# Two Helices on a Hint Domain: Learning an Interface One Substitution at a Time

The target is a Hint domain-containing protein from Paracoccaceae. The surface covered by the binder combines a helical stretch, W88, R89, Q91 and A92, with nearby loops carrying P63, G64, A65, H68, D69, G95, R97, D108, E110 and F111. It is a mixed patch: two large aromatic residues (W88 and F111), three acids (D69, D108 and E110), two arginines, and several small residues.

Target sequence: MPTQTLDAATGIALGTWVMTLQGALPVEFLAAGDRVITRSGARVLRGITVSVLRDVDVVEVAPGALGHDRPERQLQLPAGQKVLVRDWRAQALYGAREAMVPVARLVDGEFLRETRAAELRLFRLVFDAPEVIYADGVELICQPEQVTA

The binder is a 94-residue minibinder that meets this surface with two helices, called helix 1 and helix 2 below.

Starting binder sequence: SERLRRQIEQLKQDLVEADEDHEEYKQELREELGELREELRRNPGSERLRRAVERVERKLKRAIRRHKFKRRLQIQVIGELERELAELERRENQ

A model of the two together, with the target as the first chain:
Amino acid sequence: MPTQTLDAATGIALGTWVMTLQGALPVEFLAAGDRVITRSGARVLRGITVSVLRDVDVVEVAPGALGHDRPERQLQLPAGQKVLVRDWRAQALYGAREAMVPVARLVDGEFLRETRAAELRLFRLVFDAPEVIYADGVELICQPEQVTA
Amino acid sequence: SERLRRQIEQLKQDLVEADEDHEEYKQELREELGELREELRRNPGSERLRRAVERVERKLKRAIRRHKFKRRLQIQVIGELERELAELERRENQ
Repeated sequence: MPTQTLDAATGIALGTWVMTLQGALPVEFLAAGDRVITRSGARVLRGITVSVLRDVDVVEVAPGALGHDRPERQLQLPAGQKVLVRDWRAQALYGAREAMVPVARLVDGEFLRETRAAELRLFRLVFDAPEVIYADGVELICQPEQVTA
Repeated sequence: SERLRRQIEQLKQDLVEADEDHEEYKQELREELGELREELRRNPGSERLRRAVERVERKLKRAIRRHKFKRRLQIQVIGELERELAELERRENQ
């Protein structure tokens, strides 16, 4: 069975809570037409792509690793998933007040750790433009799907 | 070297602010814990209150451990950049 590459996977895991106009909802309850809260305001969800990956490297994000109560619960993210960082890490890595950073760049061995998942069901939220959503309080970029020419 | 010097200065300020933010967060958790413990004393059989106390206790313990680790890491990064600055300034003075 082919091993999926860590750099190709993005999305959020089954059971992750996403902030919507109707409050936080598990990602598996979302559907096209729902209004998701983003940094740009409420945006209409155009669709959801679901993938099941096996034997995949993930970053486990401990509660509070990215700010007080952010996340409130442990998250699993594929290593290529970009998160918004607005603390000292943005300054240290990029000389900037904030940056979109692949979560793998934030691994510190204790509160952000690489591990291996036997199976990971990933949900990718599709919008008309790149959007930043709130997943358990963590700001994640959702980019439009790329179509290779 | 001027850009690197500004980056180091900002990181040192970020460390000061992180320490202040940590103290505020600890104070908030301790106040919440005190309130929950008082409620539990008035209702000692409440499993809901007991779990709430335990949850806040865990949050406080995690916050302390996390801040200690993060602070150490921030100081390490500052030190690395200071060494880089010193090397760059040495070459500029040749």

Nothing here was tested in the lab: the structures are models, and each effect is read from how a structure prediction model scores the interface. Every variant is compared with the reference, meaning the best design so far, and a substitution is carried forward only if it improves on that reference.

## D21P

Q: D21 sits on helix 1, facing the target's H68. What happens when this acid becomes proline?

A: The calculation strongly disfavors it, and the reference stays unchanged. D21 hydrogen-bonds to H68 in the reference model, whereas the proline variant has no reliably predicted placement on the target. Proline's side chain cannot make that hydrogen bond, and proline also tends to disrupt helices, so either loss may contribute.

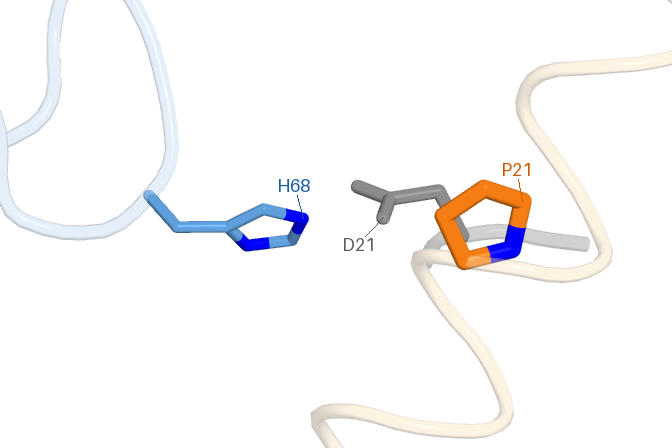
D21P beside the target's H68, with the old side chain in gray, the new one in orange and the target residue in blue. Dashes in these pictures mark polar contacts in a single prediction; the description keeps to bonds found in a majority of the models.

## F69R

Q: F69 lies on helix 2, near the target's D108, E110 and F111. Could arginine, with two acids close by, replace it?

A: No, the modelled interaction becomes far weaker, and F69 stays. The phenylalanine packs against all three target residues, but with arginine the predicted pose is no longer dependable. Opposite charges nearby apparently do not make up for losing a nonpolar aromatic side chain.

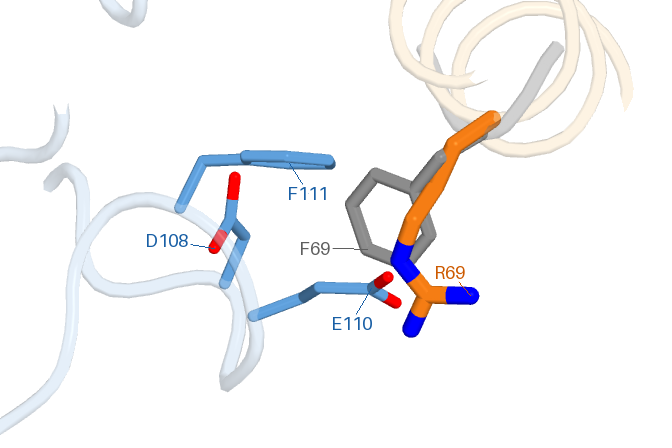
F69R laid onto the earlier design's pose, near the target's D108, E110 and F111.

## Y25N

Q: Y25 is on helix 1, by the target's H68 and D69. Can the smaller, polar asparagine take over?

A: This variant is heavily disfavored, so tyrosine is kept. Y25 does two jobs in the reference, packing on H68 and hydrogen-bonding to D69. Asparagine is still polar but has no aromatic ring, which may be why the model cannot place this variant with confidence.

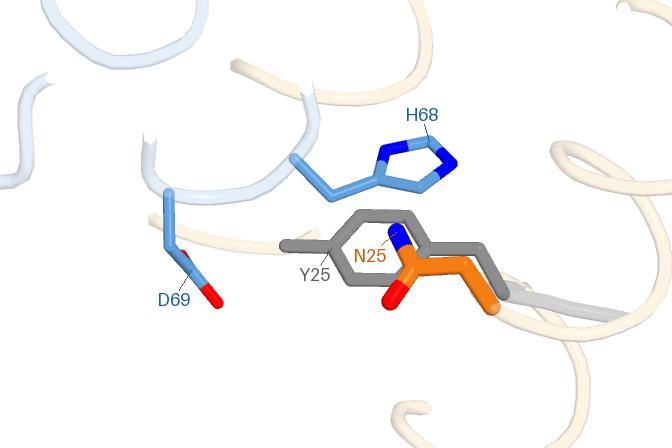
Y25N laid onto the earlier design's pose, near the target's H68 and D69.

## Q7H

Q: Q7, on helix 1, faces the target's Q91 and A92. Does histidine work in its place?

A: The predicted interaction weakens drastically, and the reference keeps Q7. The glutamine side chain hydrogen-bonds to the backbone of Q91 and A92 and also packs on Q91. No trustworthy arrangement emerges with histidine, perhaps because its rigid ring is a poor stand-in for glutamine's flexible amide.

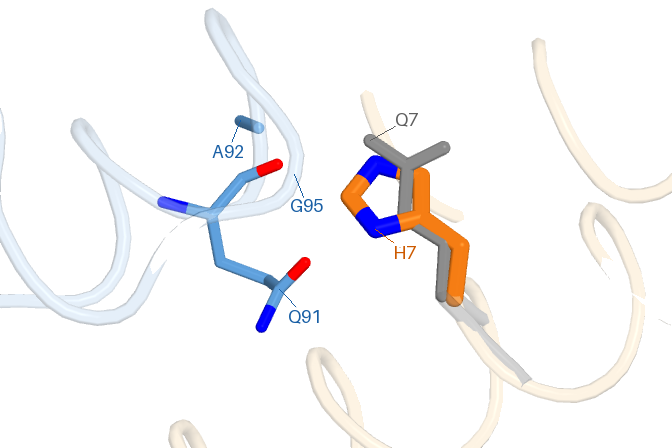
Q7H laid onto the earlier design's pose, near the target's Q91, A92 and G95.

## F69Y

Q: Back at position 69, what if the aromatic ring is kept and only a hydroxyl is added?

A: Even this small step is strongly disfavored by the calculation, and F69 remains. Its packing on the target's D108, E110 and F111 is replaced by an uncertain pose. Since tyrosine keeps the ring, the added polar group is the likeliest culprit.

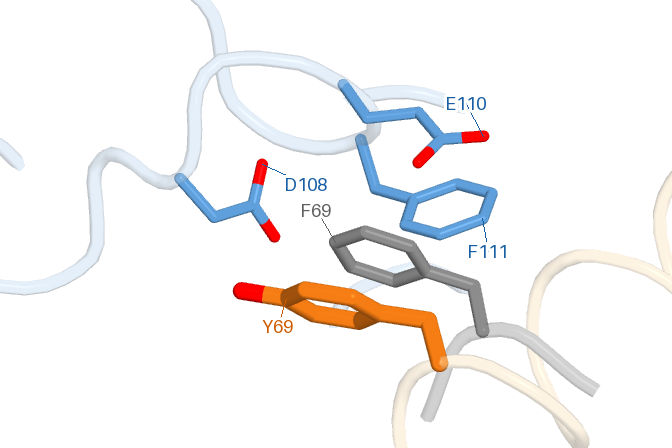
F69Y near the target's D108, E110 and F111.

## D21N

Q: Asparagine is close to aspartate in size but carries no charge. Is it a gentler replacement for D21 on helix 1?

A: Not in the model, which rates the variant far below the reference. D21 stays, along with its hydrogen bond to the target's H68. The variant's own placement is not predicted reliably. Asparagine can still hydrogen-bond, so the missing negative charge may be what matters.

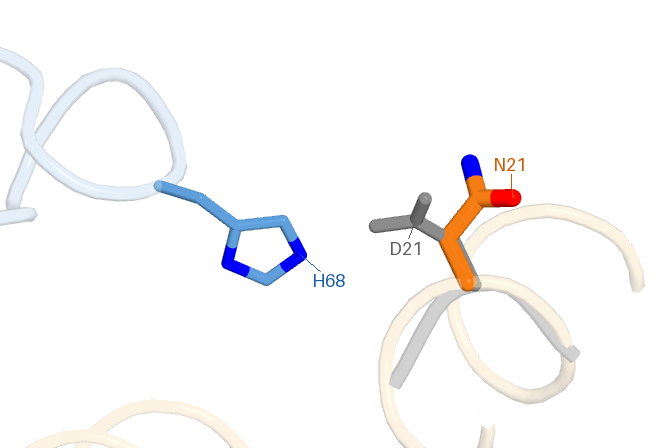
D21N laid onto the earlier design's pose, near the target's H68.

## R62N + R66I

Q: Two helix 2 arginines near the target's P63 and G64 change together, one to asparagine and the other to isoleucine. How does the pair fare?

A: The pair is favored, and both substitutions enter the reference. R62 made only slight contact with P63, while N62 hydrogen-bonds to the P63 backbone. R66 hydrogen-bonded to the backbone of P63 and G64 and packed on G64 and F111; I66 gives up the hydrogen bonds but keeps the packing. A shorter polar group beside a nonpolar one may suit this loop, though the pair cannot show which change helps.

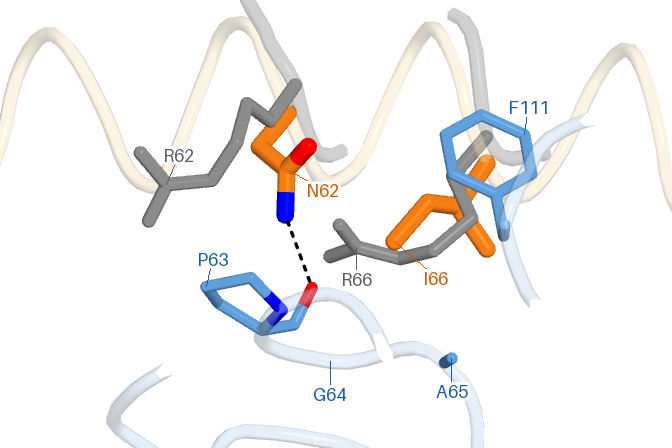
R62N and R66I near the target's P63, G64, A65 and F111.

## Q76K

Q: Q76 is on helix 2 but has no lasting contact with the target. Does lysine change anything there?

A: Surprisingly, the modelled interaction gets much weaker, so Q76 stays. Neither glutamine nor lysine makes a steady contact with the target, and the contacts therefore offer no explanation.

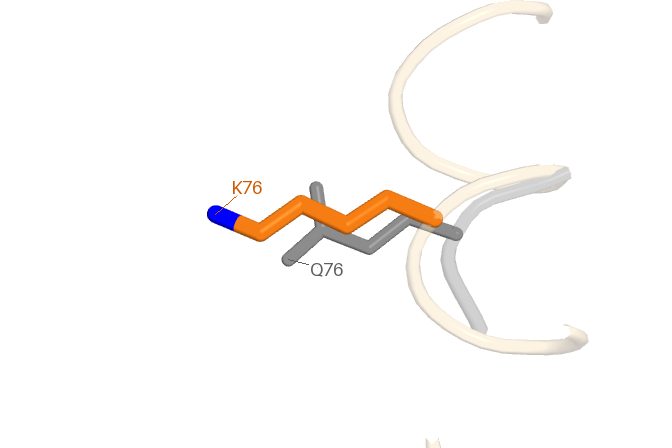
Q76K on helix 2, with no target residue close enough to be drawn.

## Q74M

Q: Q74, on helix 2, sits against the target's W88. What does methionine do there?

A: It is favored, and M74 joins the reference. Both side chains pack on W88, but methionine is nonpolar, which plausibly suits a large aromatic partner better. The surroundings shift too: the binder's K70 now packs on W88 and is no longer close to the like-charged R89 of the target, while the binder's L11 loses its contact with W88.

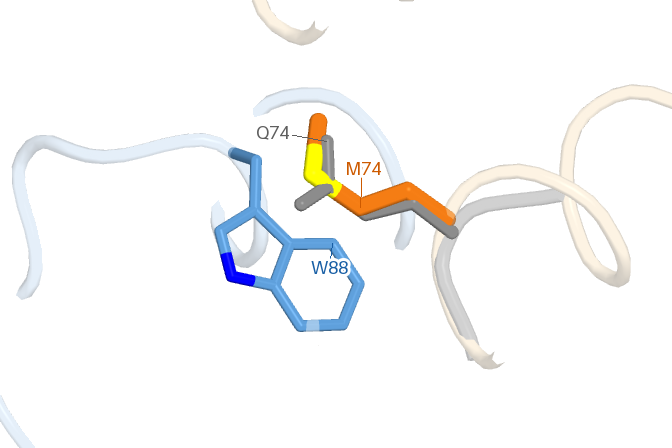
Q74M beside the target's W88.

## L11E

Q: L11, on helix 1, rests on the target's Q91 and A92. Can it become glutamate?

A: The calculation counts heavily against it, and leucine is retained. L11 packs on both target residues in the reference, but the glutamate variant has no pose the model can commit to. Putting a charge where a nonpolar side chain packs is a reasonable explanation.

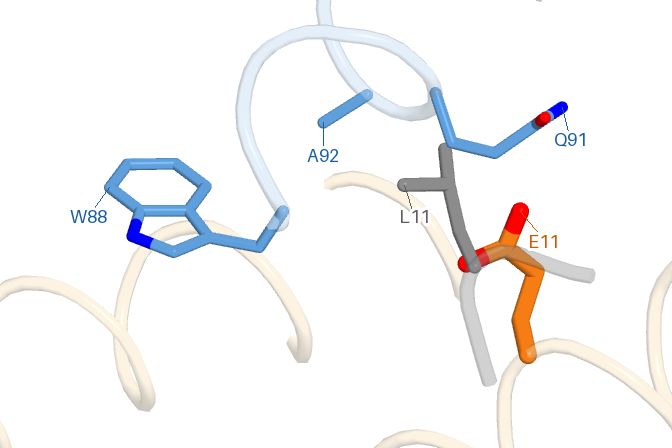
L11E near the target's W88, Q91 and A92.

## K59T + F69V

Q: Two helix 2 residues change at once: K59, near the target's D69, becomes threonine, and F69 becomes valine. Does the interface tolerate both?

A: The pair is severely disfavored, and neither substitution is kept. K59 forms a salt bridge with D69, and F69 packs on D108, E110 and F111; the variant has no dependable pose to replace these contacts. Threonine lacks lysine's charge and valine lacks phenylalanine's bulk, but the two effects cannot be separated.

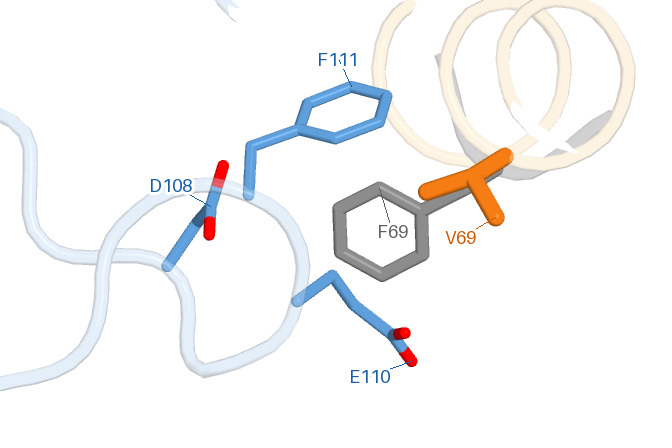
F69V, from the K59T + F69V variant, near the target's D108, E110 and F111.

## Y25P

Q: At Y25 on helix 1, what does proline do?

A: The predicted interaction falls away sharply, so Y25 stays. Its packing on the target's H68 and its hydrogen bond to D69 give way to an unreliable placement. Like asparagine before it, proline has no aromatic ring, and it may also disturb the helix.

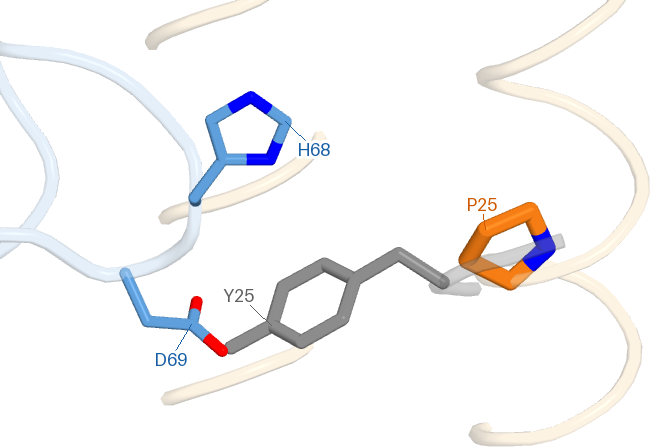
Y25P near the target's H68 and D69.

## K59A + I66R

Q: On helix 2, K59 becomes alanine while I66 returns to the arginine of the starting design, now with N62 beside it. What is the result?

A: The modelled interaction is far weaker, and both substitutions are dropped. A59 has no steady target contact, so the salt bridge with D69 is gone. R66 regains a hydrogen bond to the P63 backbone and still packs on F111, but loses G64. Helix 1 suffers as well: D21 and Y25 lose their contacts with H68 and D69. Removing lysine's charge near D69 may contribute, but the pair hides each share.

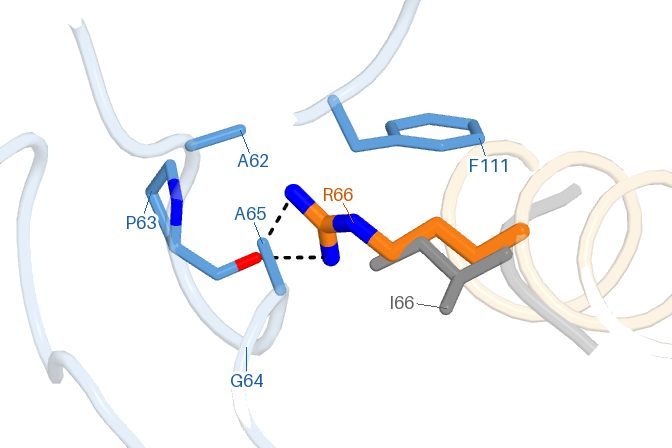
I66R, from the K59A + I66R variant, near the target's A62, P63, G64, A65 and F111.

## M74A

Q: M74 on helix 2 packs on the target's W88. Is small alanine enough?

A: It is strongly disfavored, and methionine holds its place. A74 still touches W88, V77 joins it there, and K70 gains a salt bridge with D87, though it again sits near the like-charged R89. Meanwhile Q7 loses its packing on Q91 and G95, and N62 its hydrogen bond to the P63 backbone. Alanine may simply be too small to support the same arrangement.

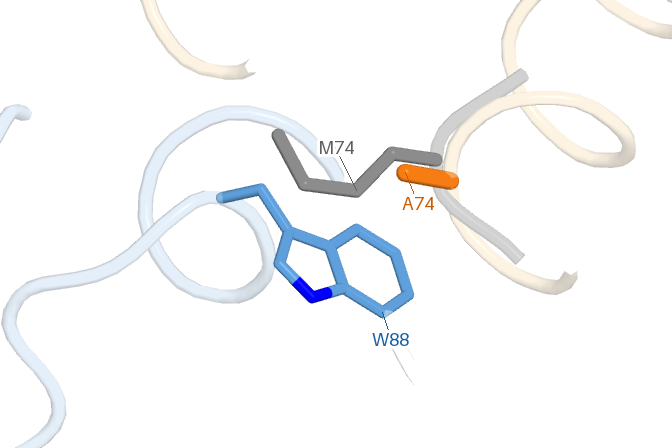
M74A beside the target's W88.

## K70M

Q: K70, on helix 2, packs on the target's W88. What if this lysine becomes methionine?

A: The calculation favors it, and M70 is carried forward. The new side chain packs on F111 instead, while L11 and D14 on helix 1 take up contacts with W88. There are costs: D21 loses its hydrogen bond to H68, and R65 its salt bridge with E110. An uncharged, nonpolar side chain seems a better match for F111.

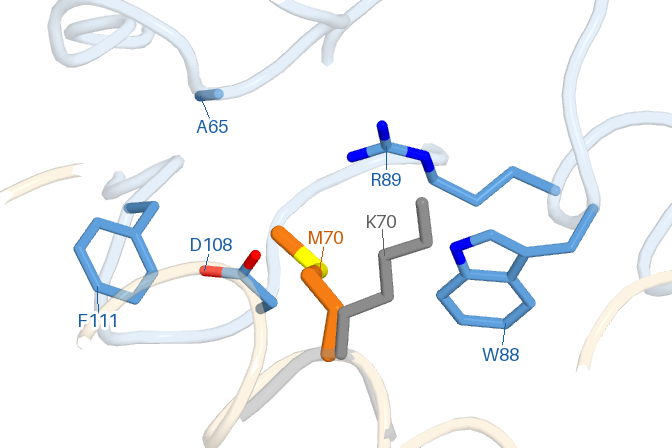
K70M near the target's A65, W88, R89, D108 and F111.

## M74Y

Q: Could a large aromatic tyrosine serve at position 74, against W88?

A: The model rates it much worse, and M74 remains. Y74 actually gains contacts, packing on W88 and A92 and hydrogen-bonding to the W88 backbone. Yet Q7 loses its packing on Q91 and its hydrogen bonds to the backbone of Q91 and A92. Tyrosine's bulk may push neighboring contacts out of place.

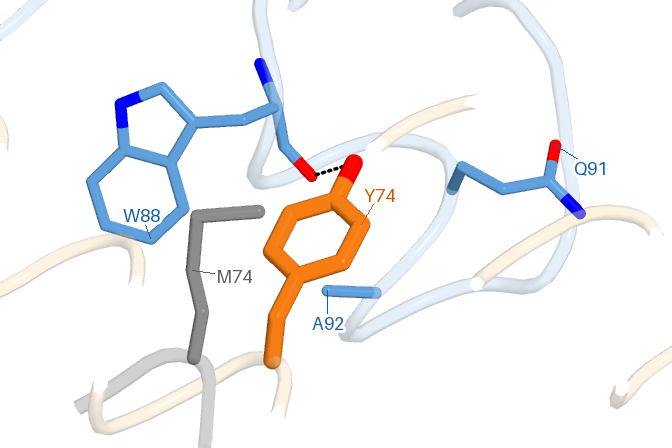
M74Y near the target's W88, Q91 and A92.

## The best design

The overall best is the starting design with R62N, R66I, Q74M and K70M. The calculation favors it by a large margin over the start, and its predicted pose is confident.

Best binder sequence: SERLRRQIEQLKQDLVEADEDHEEYKQELREELGELREELRRNPGSERLRRAVERVERKLKNAIRIHKFMRRLMIQVIGELERELAELERRENQ

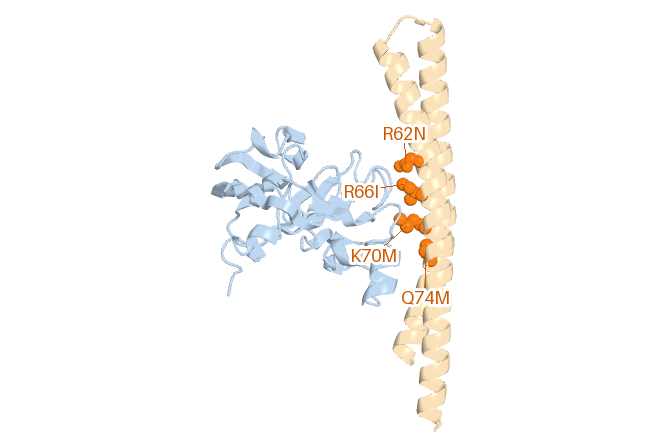
The whole complex, with the target in pale blue, the binder in pale orange and the side chains that differ from the start as orange spheres.

## What this target wants from a binder

The predictions favor nonpolar side chains against the target's two large aromatics. Near W88, position 74 does best with methionine: glutamine is less favored, alanine seems too small and tyrosine too disruptive. Near F111, F69 is the firmest requirement, since arginine and tyrosine both fail there, as does valine when paired with K59T. Methionine at 70 and isoleucine at 66 also suit this region, although 66 was only ever changed alongside another position.

Polar groups pay off at specific spots. Q7 reaches the backbone of Q91 and A92, Y25 pairs an aromatic ring with a hydrogen bond to D69, and N62 reaches the P63 backbone, though its own benefit was never isolated. K59 offers a positive charge to D69, and both variants lacking it do poorly, but each carried a second change.

D21 calls for caution. Both replacements are disfavored, yet the best design keeps the aspartate without its hydrogen bond to H68, so that contact alone cannot be the whole story.

What to avoid, by these predictions, is a charge in place of L11 or F69, proline at the helix 1 positions 21 and 25, and the assumption that more contacts mean a better design. M74Y gains several and still loses, while Q76K is a reminder that a position without target contacts can matter for reasons the model's contacts do not reveal.